Biochemist: Which surface does this nanobody cover on its target, the U6 snRNA-associated Sm-like protein LSm6?

Structural biologist: A helix near the N-terminus, a strand near the C-terminus and a largely hydrophobic patch beside them. All the structures and binding effects here are computed, not measured.

Biochemist: The target sequence is: MSLRKQTPSDFLKQIIGRPVVVKLNSGVDYRGVLACLDGYMNIALEQTEEYVNGQLKNKYGDAFIRGNNVLYISTQKRRM

The starting nanobody is: QVQLQESGGGLVQAGGSLRLSCAASGNLASLKILGWYRQAPGKEREFVAAIIGDRLPVYADSVKGRFTISRDNAKNTVYLQMNSLKPEDTAVYYCASLDRGYWGQGTQVTVSS

Computed backbone of the complex, before any changes:
Amino acid sequence: MSLRKQTPSDFLKQIIGRPVVVKLNSGVDYRGVLACLDGYMNIALEQTEEYVNGQLKNKYGDAFIRGNNVLYISTQKRRM
Amino acid sequence: QVQLQESGGGLVQAGGSLRLSCAASGNLASLKILGWYRQAPGKEREFVAAIIGDRLPVYADSVKGRFTISRDNAKNTVYLQMNSLKPEDTAVYYCASLDRGYWGQGTQVTVSS
Repeated sequence: MSLRKQTPSDFLKQIIGRPVVVKLNSGVDYRGVLACLDGYMNIALEQTEEYVNGQLKNKYGDAFIRGNNVLYISTQKRRM
Repeated sequence: QVQLQESGGGLVQAGGSLRLSCAASGNLASLKILGWYRQAPGKEREFVAAIIGDRLPVYADSVKGRFTISRDNAKNTVYLQMNSLKPEDTAVYYCASLDRGYWGQGTQVTVSS
């Protein structure tokens, strides 16, 4: 019997829909809800906010980010 | 066909560091999403870190700033550098191809207080 753990591919589904921070190489942060992430480093966010030096500079709805400009992505802990 | 084998686990004191390696038996470059899971006794297997394409890391919040994932296609290896280890990091760590569904066999990391 298998209390089969999720396949590794199922793991990506767990990240979709979570709050994340996308840190750009430029030092800019985008914070939003991860809507899409693929193996070609295409990133789609919802409810996106742009932070520069810790200050909110812009709010966007949906945003597309080219991964070649991204330093890293980090999930955010859910508080509830 | 690609097989993944972890190494580098062991016993380490809290605050210490370990580097896990994941050697691939095939062409690592053909795998687009590589990552690490861990599972502590009595707990569900959880995401630790992934590297997308050649260079984009994704981290769980609990390890960001302490762990670093990297890949070296020339050596056919993925690494997880773990710094500032805590007892709650104690687990079996699994390397995986997240896009192709291959698991490694796991390596035990034990962090003593």

Where do they meet?

Structural biologist: Numbering each chain sequentially, without an antibody scheme, CDR2 pairs its backbone with target Ile73 and Thr75 and rests against Leu37 and Met41. CDR1, CDR3 and the framework cover the target helix at Pro8, Phe11 and Leu12.

Biochemist: The first round puts histidine in place of the binder's Asp99. Does that make it a weaker binder?

Structural biologist: Yes, far weaker by prediction. Asp99, in CDR3, has no stable contact with the target, yet the variant cannot be placed reliably. The contacts don't explain this; perhaps aspartate supports the loop's shape. The starting design remains the current lead.

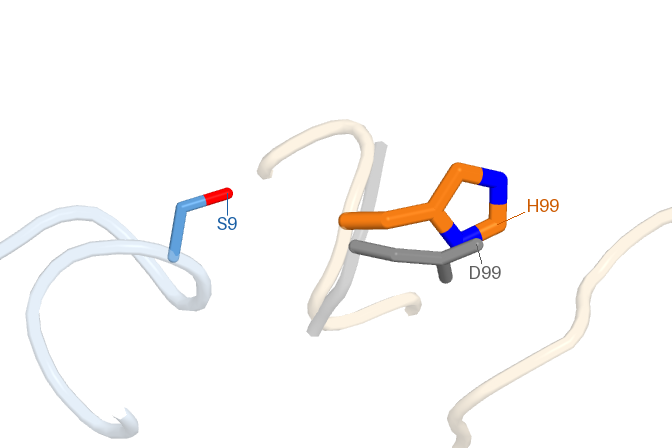
Histidine in place of Asp99, overlaid on the earlier pose near target Ser9, with the old side chain gray, the new one orange and target residues blue. Throughout, dashed lines are the polar contacts of just the one model drawn; only those that persist from model to model count as bonds in the text.

Biochemist: Tell me what leucine in place of Val58, with aspartate in place of Gly101, does to affinity.

Structural biologist: It raises predicted affinity, and the pair becomes the current lead. In CDR2, Val58 touches target Ile73, while the longer leucine also reaches Ile15. In CDR3, Gly101 only grazes target Pro8, whereas aspartate hydrogen-bonds to Thr7 and Ser9. Binder Tyr37 also gains a hydrogen bond to the Pro8 backbone. Either substitution could be responsible.

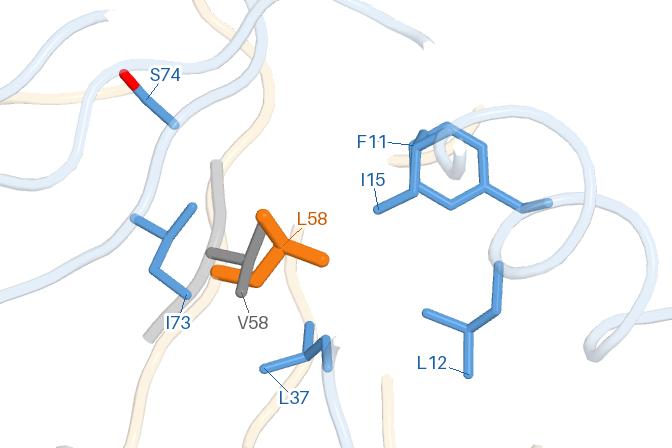
Leucine in place of Val58, with target Phe11, Leu12, Ile15 and Ile73.

Biochemist: Would a variant with histidine in place of Tyr59 and aspartate in place of Ser97 bind less well than the current lead?

Structural biologist: No, about as well in the model, so neither is adopted. His59 loses tyrosine's contact with target Tyr72 but keeps the backbone hydrogen bonds to Ile73 and Thr75, which may matter more. Position 97 only brushes target Pro8 either way.

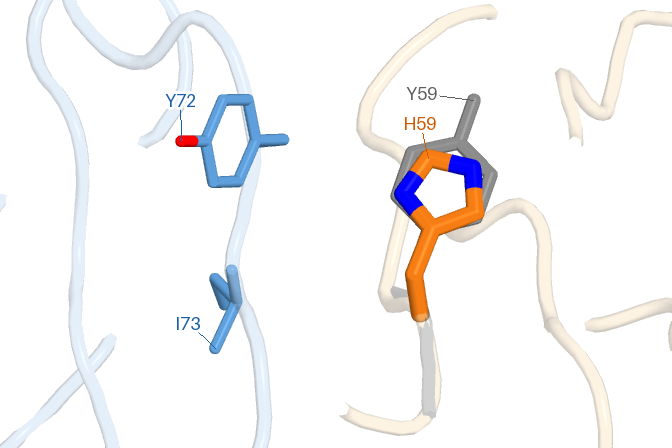
Histidine in place of Tyr59, beside target Tyr72 and Ile73.

Biochemist: With isoleucine in place of Leu58, does it bind more or less avidly?

Structural biologist: Less avidly, the prediction says, so leucine stays. Isoleucine keeps the contact with target Ile73 but misses Ile15. Like valine, it branches next to the backbone, which probably suits this spot less well.

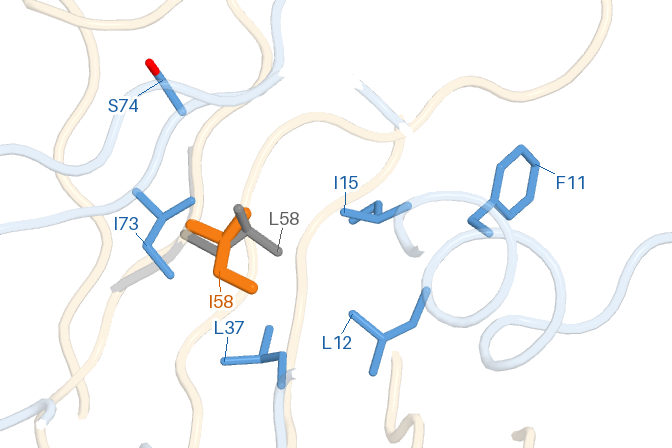
Isoleucine in place of Leu58, with target Leu12, Ile15 and Ile73.

Biochemist: Would you keep or drop phenylalanine in place of Leu56?

Structural biologist: Drop it; predicted binding suffers badly. Leu56, in CDR2, nestles among target Met41, Ile43, Val70 and Ile73, and with phenylalanine no dependable pose emerges. The rigid ring is presumably too bulky for that hydrophobic pocket.

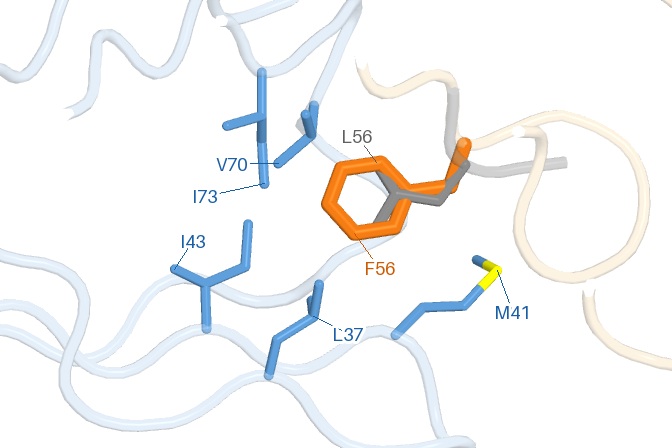
Phenylalanine in place of Leu56, with target Met41, Ile43, Val70 and Ile73.

Biochemist: I wonder whether asparagine in place of Pro57 weakens the binder.

Structural biologist: Yes, greatly, according to the model. Pro57 lies against target Leu71 and Tyr72 and makes a backbone hydrogen bond with Ile73, while the variant has no trustworthy placement. Proline's ring may hold CDR2 in shape for strand pairing, so we retain it.

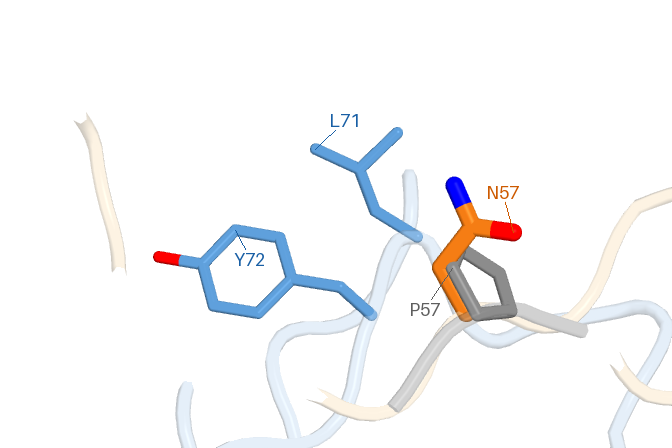
Asparagine in place of Pro57, beside target Leu71 and Tyr72.

Biochemist: What does histidine in place of Arg55 do to affinity?

Structural biologist: It raises the computed affinity, giving a new current lead. Both CDR2 side chains rest on target Met41. Elsewhere, binder Arg45 gains contact with target Phe11, and binder Asp61 loses target Gln76. A compact, mostly neutral ring may suit methionine better than a long charged chain, but the contacts don't settle it.

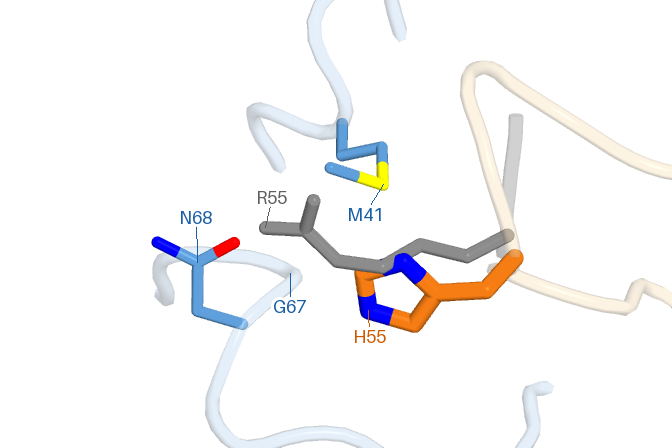
Histidine in place of Arg55, with target Met41, Gly67 and Asn68.

Biochemist: Would serine in place of Lys32, plus valine in place of His55, bind less well?

Structural biologist: Yes, much less well by prediction, so both are discarded. Lys32, in CDR1, skims target Gly39 and Tyr40, while serine makes no lasting contact. Valine still touches target Met41, but binder Arg45 and Trp103 lose target Phe11, which binder Phe47 picks up. I can't divide the blame between the substitutions.

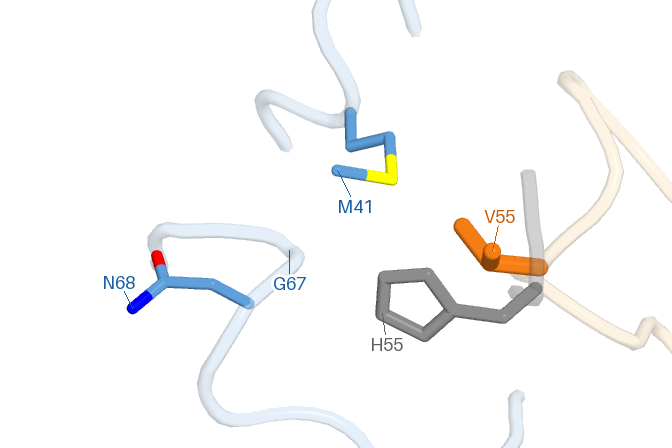
Valine in place of His55, with target Met41, Gly67 and Asn68.

Biochemist: After glutamine in place of Leu56, is binding more or less avid?

Structural biologist: Far less avid in the model, and leucine stays. Its contacts with target Met41, Ile43, Val70 and Ile73 give way to an uncertain pose. Burying a polar amide there is probably costly. Taken with phenylalanine, this suggests the pocket selects for both shape and hydrophobicity.

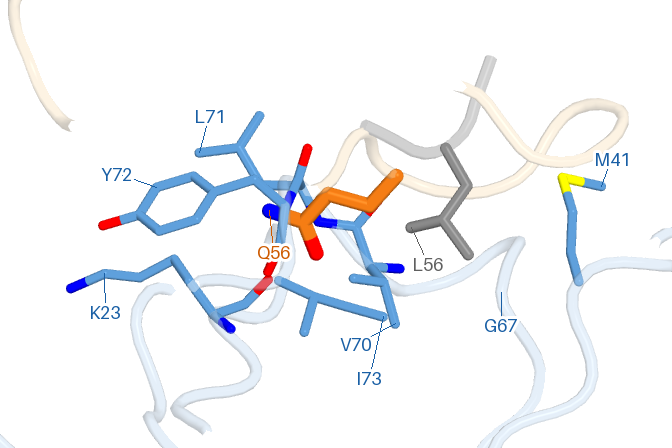
Glutamine in place of Leu56, overlaid on the earlier pose, with target Met41, Val70 and Ile73.

Biochemist: Keep or drop glycine in place of both Ile52 and Asp54?

Structural biologist: Drop them; modelled binding falls steeply. Ile52 covers target Leu37, Gly39 and Met41, whereas glycine hardly reaches Met41. Position 54 loses its own faint contact with Met41. Lost hydrophobic cover and a floppier CDR2 could both contribute.

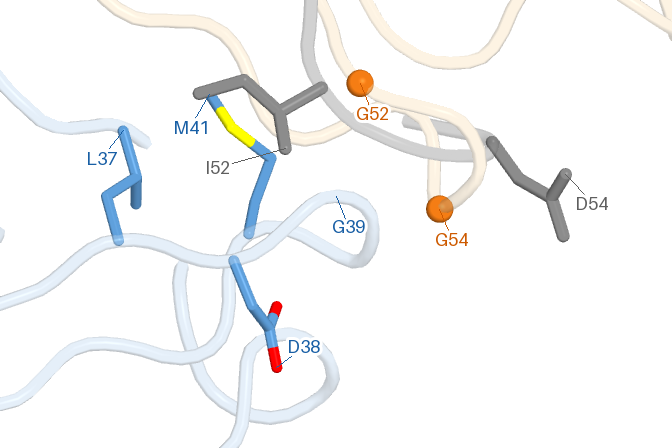
Glycines in place of Ile52 and Asp54, with target Leu37, Gly39 and Met41.

Biochemist: Might histidine in place of Leu58 make a weaker binder?

Structural biologist: Yes, it is predicted to be much weaker, and we leave it behind. Leucine sits against target Ile73, but the histidine variant has no convincing pose. A polar ring seems ill suited to these aliphatic surroundings.

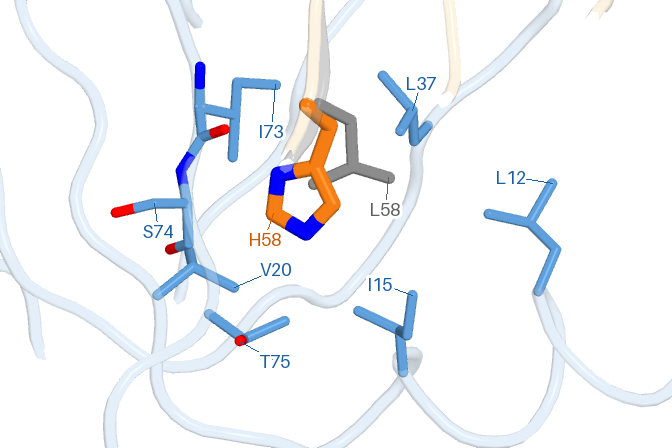
Histidine in place of Leu58, overlaid on the earlier pose, with target Leu12, Ile15 and Ile73.

Biochemist: Tell me the effect on affinity of threonine in place of Tyr59 with methionine in place of Asp101.

Structural biologist: They lower predicted affinity sharply, so the current lead stands. Thr59 keeps the backbone pairing but loses target Tyr72. Methionine lies along target Gln6, Thr7 and Pro8 without aspartate's hydrogen bonds to Thr7 and Ser9. The binder shifts, and its Tyr37 leaves target Pro8. Since His59 also lost Tyr72 without evident harm, I suspect position 101, though this round can't isolate it.

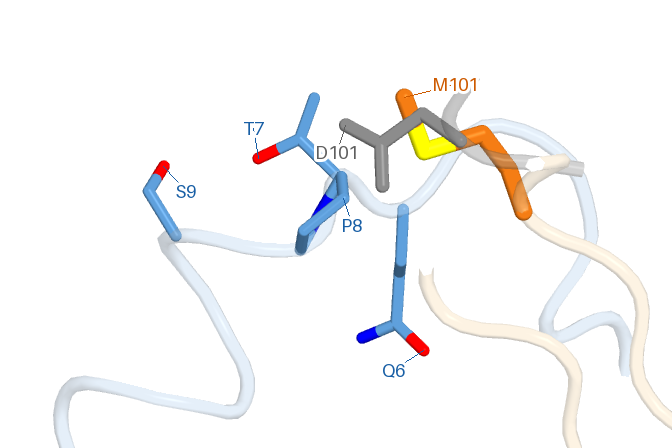
Methionine in place of Asp101, with target Gln6, Thr7, Pro8 and Ser9.

Biochemist: Would tyrosine in place of Ala96 bind less well than the current lead?

Structural biologist: Yes, less well in the prediction, so alanine stays. Both CDR3 residues touch target Pro8, but with tyrosine, binder Tyr37 loses its packing and hydrogen bond there. The large ring probably crowds its neighbor.

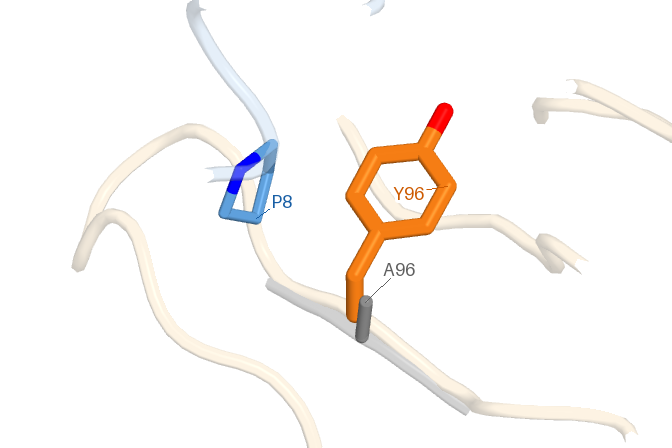
Tyrosine in place of Ala96, beside target Pro8.

Biochemist: With alanine in place of Leu98 and serine in place of Tyr102, does it bind more or less avidly?

Structural biologist: More avidly, the model suggests, and both join the current lead. Leu98 touches target Pro8 and Leu12; alanine keeps Pro8 and adds a backbone hydrogen bond to Ser9. Binder Phe47 takes up Leu12, though Asp101 loses its bond to target Thr7. Position 102 only grazes Pro8, before and after. Smaller side chains may let CDR3 settle against the helix, but neither earns sole credit.

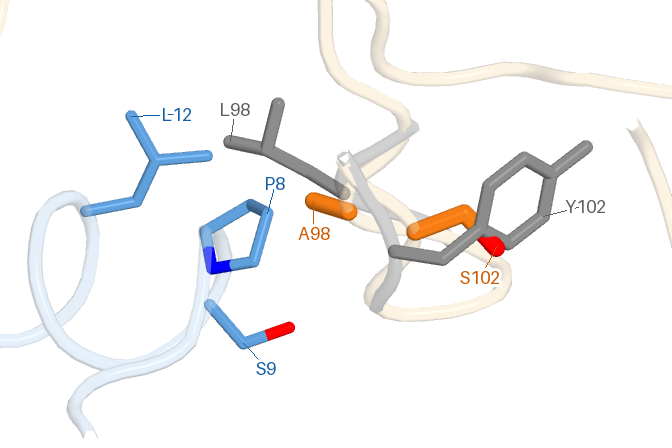
Alanine in place of Leu98 and serine in place of Tyr102, with target Pro8, Ser9 and Leu12.

Biochemist: Would you keep glutamine in place of Ile33 together with serine in place of Asp101?

Structural biologist: I'd drop them; predicted binding suffers. In CDR1, Ile33 touches target Gly39, while glutamine meets the nonpolar Phe11 and Leu12, arguably poor partners for an amide. Serine lacks aspartate's hydrogen bonds to target Ser9, and binder Tyr37 moves from target Pro8 to Phe11. Either substitution might be at fault.

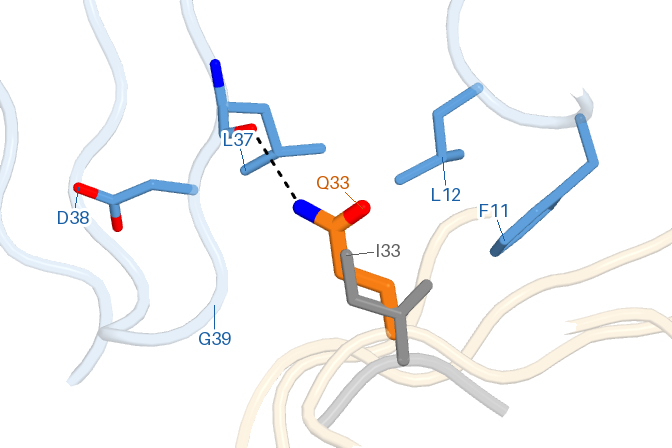
Glutamine in place of Ile33, with target Phe11, Leu12 and Gly39.

Biochemist: I wonder whether tryptophan in place of Ile33 weakens binding.

Structural biologist: Not weaker; it is predicted to be stronger and becomes the current lead. Where isoleucine reaches only target Gly39, tryptophan spans Leu12, Leu37, Asp38 and Gly39. Its broad ring likely buries nonpolar surface between the helix and the neighboring strand.

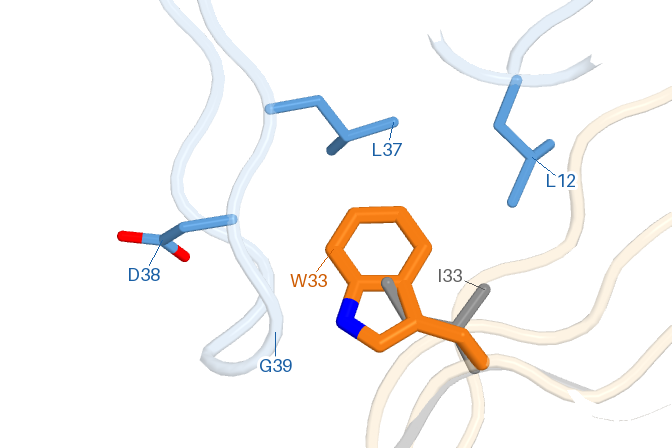
Tryptophan in place of Ile33, with target Leu12, Leu37, Asp38 and Gly39.

Biochemist: Which design comes out best overall?

Structural biologist: That one, which carries Trp33, His55, Leu58, Ala98, Asp101 and Ser102. Its interface is modelled with confidence, and its predicted binding is far better than at the start.

Its sequence is: QVQLQESGGGLVQAGGSLRLSCAASGNLASLKWLGWYRQAPGKEREFVAAIIGDHLPLYADSVKGRFTISRDNAKNTVYLQMNSLKPEDTAVYYCASADRDSWGQGTQVTVSS

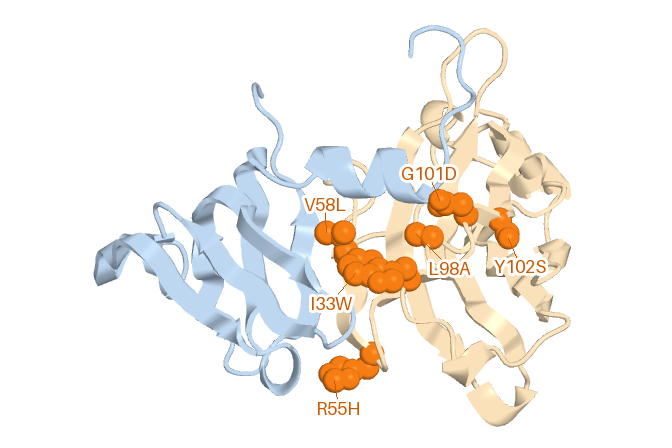
The final complex, with the target pale blue, the binder pale orange and the side chains that differ from the start as orange spheres.

Biochemist: So what does this target want from a binder?

Structural biologist: The predictions favor a CDR2 that pairs its backbone with target Ile73 and Thr75, with proline at binder position 57 and leucines at 56 and 58 against the hydrophobic patch. They favor histidine over arginine at 55, on target Met41, and tryptophan at 33, across target Leu12 and Leu37. Ile52 looks worth retaining, though it is only changed as part of a pair.

At the helix, they favor a small residue at binder position 96, leaving room for Tyr37 on target Pro8. Small residues at 98 and 102, and an aspartate at 101 that hydrogen-bonds to target Ser9, also appear helpful, but that evidence comes from paired substitutions.

They argue against an aromatic or polar side chain at 56, isoleucine or histidine at 58, glycines together at 52 and 54, and bulk at 96. They also counsel care with binder Asp99, which seems to matter without steadily touching the target.